# Fitting a minibinder to a lysine-rich patch on a sigma factor

How does a small protein grip a surface where tiny side chains sit among long, charged ones? The site on this target, an RNA polymerase sigma factor from Bacteroidota, mixes glycine, alanine and serine with lysines and histidines. A binder must cover the small residues closely while leaving their polar neighbours access to water or a bonding partner.

The target sequence, possibly a single domain: MVHAEDDKIVELLRNGATLEQGFRLLMHKYQEKVYWHIRRIVESHEDTDDVLQNTFIKAYRGFDNFEGRSSLFTWLYRIATNEALTHLKNKKSKSTLVLEEFHTGNSSALDHDFDEDKALQKLAIALEGLPEKQRIVFNMRYYDEMSYQDMSQILDTSVGALKASYHHAVKKIEAVLLA

The starting minibinder: SKKDELQILLATAEIPELAGLSEDELKEFVESMSDEDVAEALRLFEEFFNSNDQEEQKKIYEQIVAIVKR

Predicted starting complex, target first:
């Protein structure tokens, strides 16, 4: 099972004697993945670090609220997504826009040596052309390989609506990449 | 065609009221819809894809479902 190690982490986190060991394992396993998830939402390295720190602080302080109804992965990603979206709303409310270089991680399952820099640049342009929510749905499905059920719990959106949104996003991205 | 386009979107969205329909049955369902309902459903899907607000998206999706129920 993809999250079998998470059961061990949850067990450690529920025992006060092993809480810090459990949290170190949580960060070790998820810190990079959560970083890129946030980075693809807020698109700023500096903002990403702030949101990432707040995410793990909230996870540490709020673990007593983890009821085990969802996977640890889904629970953590919900916190991260909410923090990233709150950050974007606060930034737009202050009328501050910072354009920074966008960098995306590739799936580790693909071992390509073709013209990767040009493909990545076209993908970044295509993603910037998507509405924000649609871009988030694409990133979670494509980069994180997240199930629609997990996405539904994280985004509070039906599986059907997410599938339609992902399908639409893929078509728009393909149009840009083939241009 | 607009009806072909809507059929793809409805199949992808997995609307509960259309659950269990084969591809051919879904095509027949869409062909039976009025041109006005097809156009309204397509417009609502466009609004859905362009919305960044989760509550707005939920309302739009419910409107799409309501058209399907007609």
């Amino acid at each position: 099972m993809v999250h079998a190690e998470d059961d061990k982490i949850v067990e450690l986190l529920r025992n006060g004697a092993t809480l810090e060991q459990g949290f170190r394992l949580l960060m070790h396993k998820y810190q990079e993945k959560v970083y890129w998830h946030i980075r693809r939402i807020v698109e700023s390295h500096e903002d990403t670090d702030d949101v990432l720190q707040n995410t793990f602080i909230k996870a540490y302080r709020g673990f007593d609220n983890f009821e085990g109804r969802s996977s640890l992965f889904t629970w953590l990603y919900r916190i991260a997504t909410n923090e990233a979206l709150t950050h974007l709303k606060n930034k737009k409310s202050k009328s501050t826009l910072v354009l920074e270089e966008f960098h995306t991680g590739n799936s580790s399952a693909l071992d390509h040596d073709f013209d990767e820099d040009k493909a990545l640049q076209k993908l970044a342009i295509a993603l910037e052309g998507l509405p924000e929510k649609q871009r988030i749905v694409f990133n979670m499905r494509y980069y994180d390989e997240m199930s629609y059920q997990d996405m539904s719990q994280i985004l509070d959106t039906s599986v059907g609506a997410l599938k339609a949104s992902y399908h639409h996003a893929v078509k728009k991205i393909e149009a840009v990449l083939l241009a | 065609s607009k009806k072909d386009e809507l059929q793809i979107l409805l199949a992808t969205a997995e609307i509960p009221e259309l659950a269990g329909l084969s591809e051919d049955e879904l095509k027949e369902f869409v062909e039976s819809m009025s041109d006005e309902d097809v156009a309204e459903a397509l417009r609502l899907f466009e609004e859905f894809f362009n919305s960044n607000d989760q509550e707005e998206q939920k309302k739009i999706y419910e409107q799409i479902v309501a058209i399907v129920k007609r």

All structures and binding outcomes here are computed predictions, with no affinity measurements behind them. Each candidate is built on the baseline, the best design so far. The binder has 70 residues, so numbers above 100 always belong to the target.

## The starting contacts of helices 1, 3 and 4

The first candidate is E14→D + E23→D + F49→E + N52→D. The binder's loop residue E14 forms a salt bridge with target K163, while E23 has no lasting contact. F49, in helix 3, lies against A164, S165 and H168 and hydrogen-bonds through its backbone to Q134. Loop residue N52 bonds to the backbone of E132 and K133.

The combination is predicted to be deleterious, and no reliable binding geometry emerges. Putting a charge where a phenyl ring covers the target is one plausible cost.

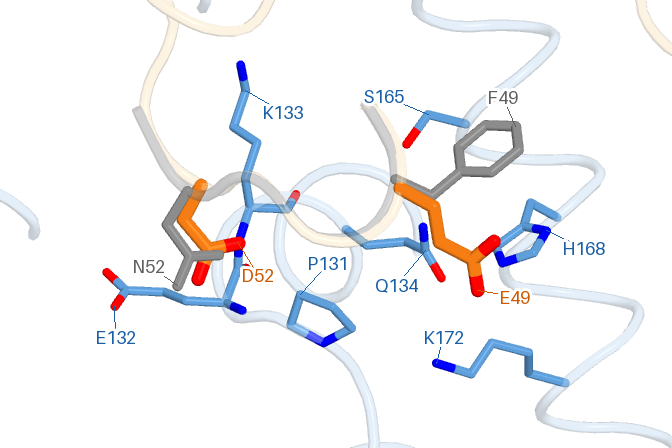
F49→E + N52→D overlaid on the baseline pose near K133, Q134 and H168, with old side chains gray, new ones orange and target residues blue. These views use one predicted model apiece and draw its polar contacts as dashes; the text counts only contacts that most of the models share.

In T12→S + K58→M, the helix 1 threonine rests against target K163, A164 and H167, and the helix 4 lysine pairs with D156. These edits are expected to hurt. The binder's placement becomes uncertain, perhaps because it gives up both a packing methyl group and a salt bridge.

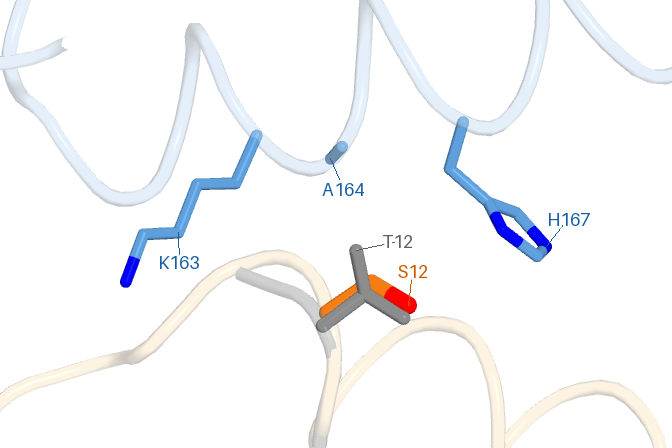
T12→S overlaid on the baseline pose beside target K163, A164 and H167.

I8→L + F49→L changes a helix 1 contact with target H167 and the ring over A164, S165 and H168. The result is a predicted loss, without a dependable pose. Both positions stay hydrophobic, which suggests that shape matters at one or both.

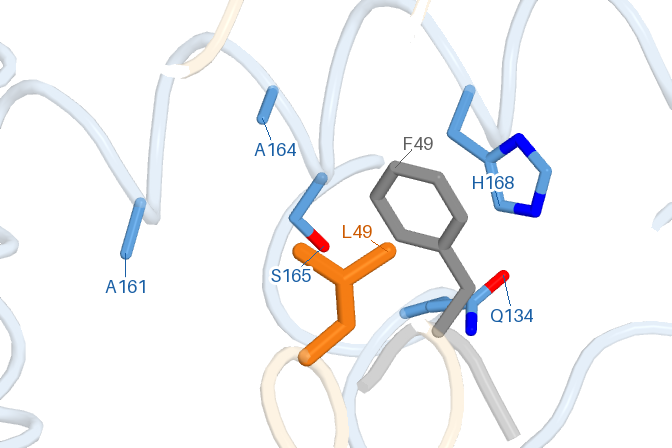
F49→L among target Q134, A164, S165 and H168.

F49→E + N52→D + Q57→D + K58→A alters that same ring and the loop contact with E132 and K133, along with helix 4's hydrogen bond to K133 and salt bridge to D156. This candidate is inferior by the score and has no clear docking position. Extra acids might seem suited to a lysine-rich site, but charge apparently cannot replace these specific contacts.

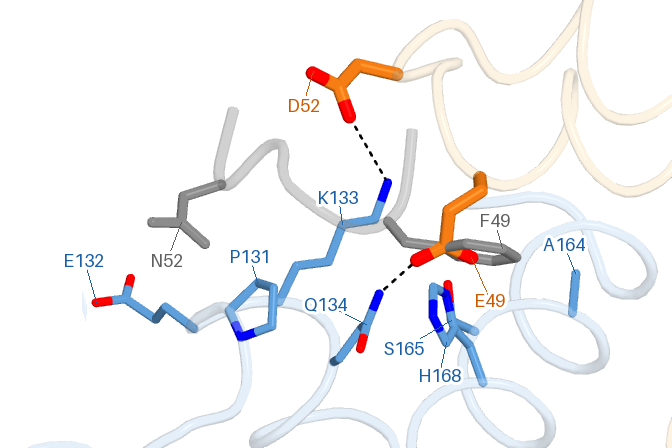
F49→E + N52→D near target E132, K133, Q134 and H168.

T12→V + F49→Y edits two side chains that meet target A164, swapping a hydroxyl for a methyl on one and adding a hydroxyl to the other. The pair is predicted to destabilize the complex. There may be little room at the tip of the ring, though no trustworthy structure is available to show it.

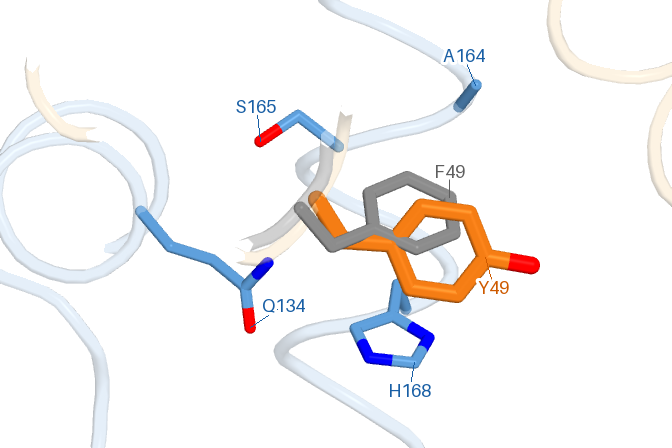
F49→Y overlaid on the baseline pose by target Q134, A164, S165 and H168.

## Along the target helix, from H167 to A161

Next comes K2→E + I8→Y + T12→Y + V68→I. Binder I8 touches H167 and T12 touches K163, A164 and H167, while K2 and V68 make no steady contact. The set is predicted to be beneficial, and all four edits enter the baseline.

Y8 hydrogen-bonds to H167 and lies against both it and K171, while Y12 keeps the threonine's partners. The pose shifts: E5 bonds to H168, E46 bonds to Q134, and E14 trades packing on K163 for G160. The bonds from F49 to Q134 and N52 to E132 disappear. The tyrosines probably help by spreading broad rings over the histidine and the lysines' carbon chains, although neither is tested alone.

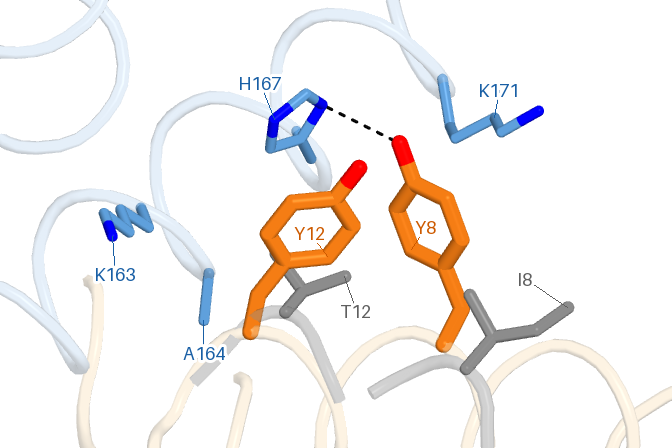
I8→Y + T12→Y against target K163, A164, H167 and K171.

V30→I + F48→M pairs a helix 2 position lacking steady target contact with a helix 3 ring that sits on target A161. The predicted gain is large, and this candidate becomes the baseline.

M48 still meets A161, and I30 gains no target partner. Q57 picks up a hydrogen bond to T157, while those from E5 to H168, Y8 to the H167 side chain and Q54 to the D156 backbone drop out. These contacts do not explain so large a gain. Flexible methionine may fit more easily, or isoleucine may improve the binder's own packing.

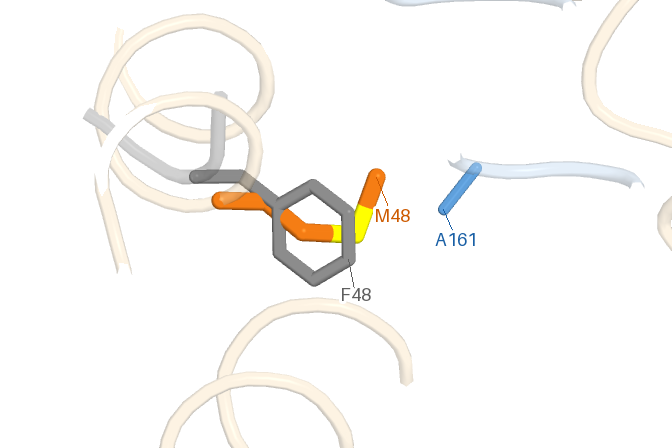
F48→M beside target A161.

## The binder's loops and the end of helix 3

In the baseline, binder E14 lies against G160 and K163 and pairs with that lysine's charge, while F49 covers Q134, A164, S165 and H168. E14→M + F49→L replaces both, and is expected to hurt badly. No convincing pose remains. The missing charge and the missing ring are each a plausible cause.

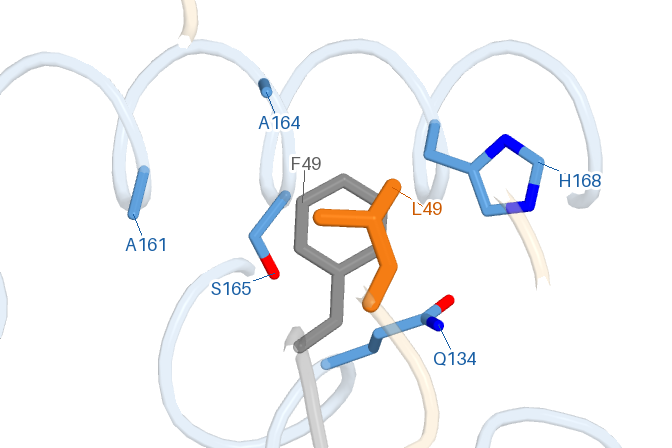
F49→L with target Q134, A161, A164, S165 and H168.

E14→M + N50→H changes the same partner of K163, this time with a helix 3 asparagine that touches P131 and hydrogen-bonds to Q134. It is predicted to be strongly deleterious, and the binding mode is unresolved. Keeping F49 is evidently not enough: methionine cannot form the salt bridge, and histidine may not match asparagine's bonding geometry.

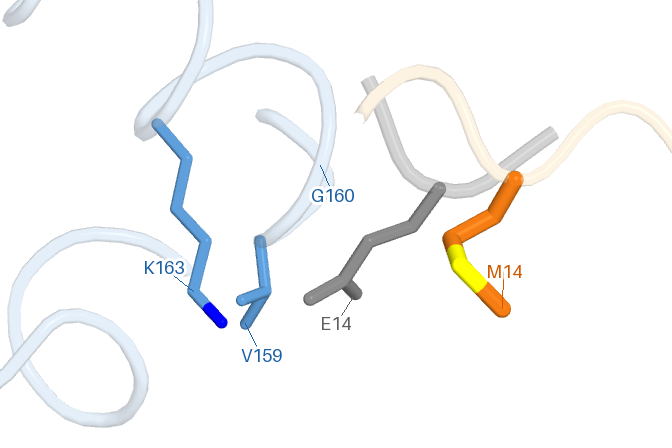
E14→M overlaid on the baseline pose near target V159, G160 and K163.

E5→K + N52→I involves a helix 1 glutamate that grazes H168 and a loop asparagine that now only brushes K133. The change is predicted to be neutral, so the baseline stays. K5 has no lasting contact and I52 still brushes K133. These positions probably tolerate very different chemistry because they contribute little in this pose.

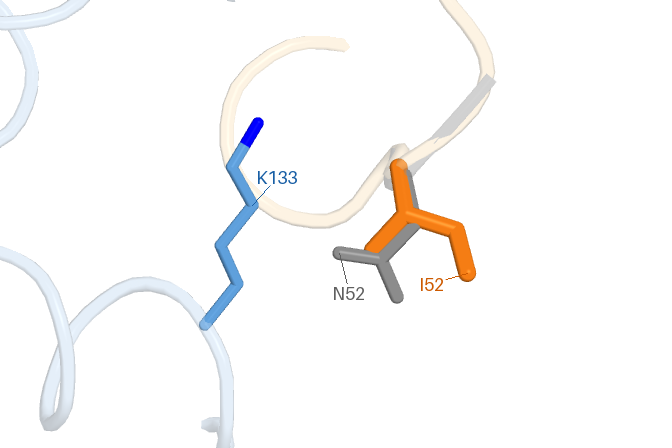
N52→I next to target K133.

## Around target K163 and A164

Y12→E + M48→W + N50→Y + Q57→N reaches across the interface. Binder Y12 covers K163, A164 and H167, M48 meets A161, N50 engages P131 and Q134, and Q57 bonds to T157. The outcome is a large predicted loss, with no credible placement. Bulkier residues at 48 and 50 may crowd the surface, while the smaller ones at 12 and 57 may fall short of it.

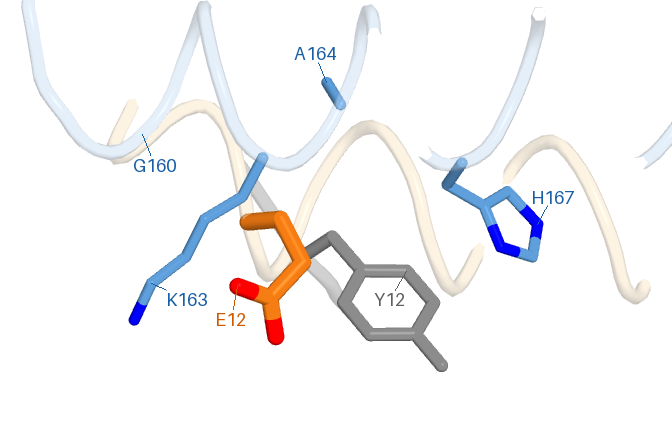
Y12→E near target G160, K163, A164 and H167.

Y12→E + Q57→D puts acids in place of the ring over A164 and the amide bonded to T157, leaving helix 3 alone. By the score it is far inferior, and its pose is uncertain. Any attraction to nearby K163 seems unable to repay the loss of aromatic surface and glutamine's reach.

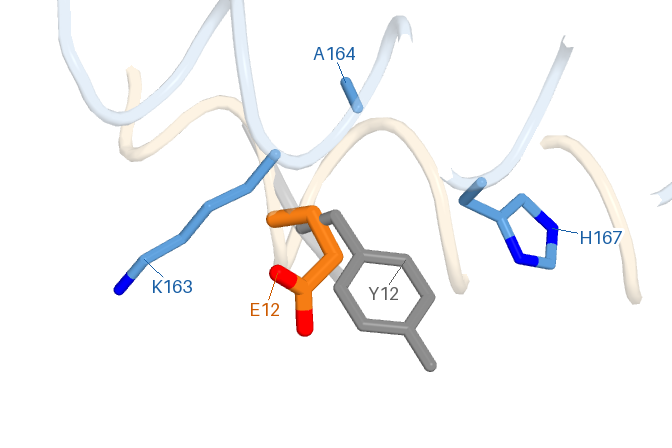
Y12→E facing target K163, A164 and H167.

Y12→F + E46→D + F49→A + N50→H edits both rings that meet A164, plus the asparagine at P131 and Q134. It also shortens binder E46, which hydrogen-bonds to Q134 and H168 and forms a salt bridge with K172. Together the edits are predicted to destabilize the complex severely, leaving no well-defined arrangement. With three helix 3 contacts altered at once, the loss cannot be pinned on the tyrosine's hydroxyl.

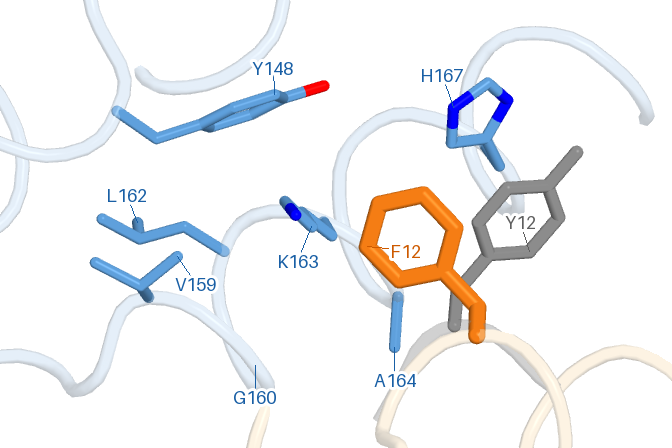
Y12→F overlaid on the baseline pose near target G160, K163, A164 and H167.

Y8→D + A13→H stays within helix 1. Y8 lies against H167 and K171 and bonds to the H167 backbone, while A13 only skims G160, A161 and A164. The pair is expected to hurt greatly, and the binder cannot be placed with confidence. Aspartate likely sacrifices the ring's packing, and histidine may not fit where alanine does.

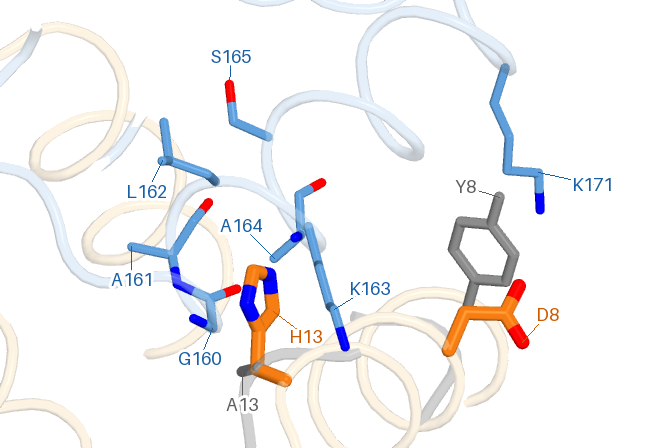
Y8→D + A13→H overlaid on the baseline pose by target G160, A161, A164 and K171.

A13→I + E14→Y + M48→E + N50→I changes that same alanine, the salt bridge to K163, the contact with A161 and the hydrogen bond to Q134. The predicted loss is large, and no reliable complex results. Possible causes include crowding near G160, lost polar pairings and a charge pressed against alanine's methyl group.

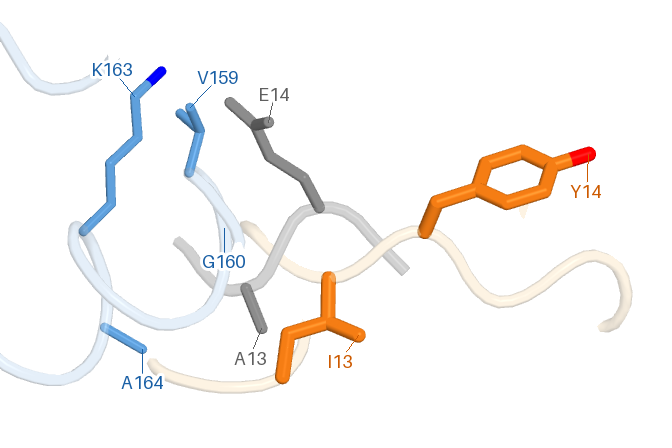
A13→I + E14→Y overlaid on the baseline pose near target V159, G160, K163 and A164.

## The whole interface

The best design comes from the V30→I + F48→M candidate and carries K2→E + I8→Y + T12→Y + V30→I + F48→M + V68→I. It is predicted to be far superior to the start, with a confidently modelled interface.

Its sequence: SEKDELQYLLAYAEIPELAGLSEDELKEFIESMSDEDVAEALRLFEEMFNSNDQEEQKKIYEQIVAIIKR

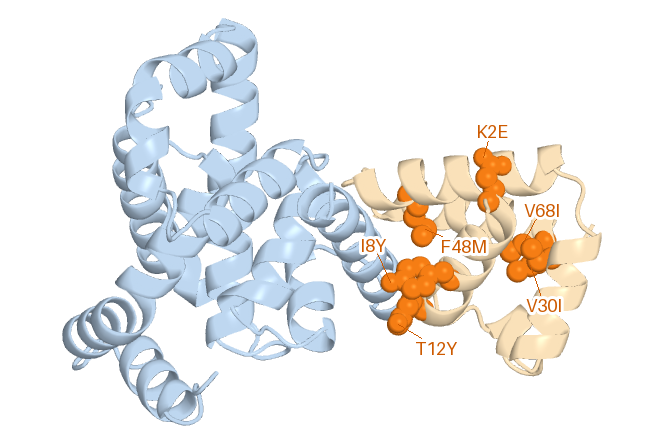
The final complex, with the target pale blue, the binder pale orange and side chains that differ from the start as orange spheres.

Because every candidate combines edits, preferences at single positions are inferences. The predictions favor aromatic cover along the target helix: binder Y8 against H167 and K171, Y12 across K163, A164 and H167, and F49 over A164, S165 and H168. Aliphatic side chains complete the packing, with L9 on H168 and flexible M48 on A161.

Around that patch, they favor polar groups with the reach to meet specific partners. Binder glutamates 14 and 46 pair with K163 and K172, amides at 50 and 57 bond to Q134 and T157, and the S51 backbone bonds to K133. Positions 5 and 52 appear tolerant in the final pose.

The predictions argue against acids at packing positions 8, 12, 48 and 49, added bulk at 13 or 50, shortened polar contacts, and even conservative replacements for F49. Despite its many lysines, this site appears to want close packing first, with negative charge placed where it can reach a lysine without displacing that packing.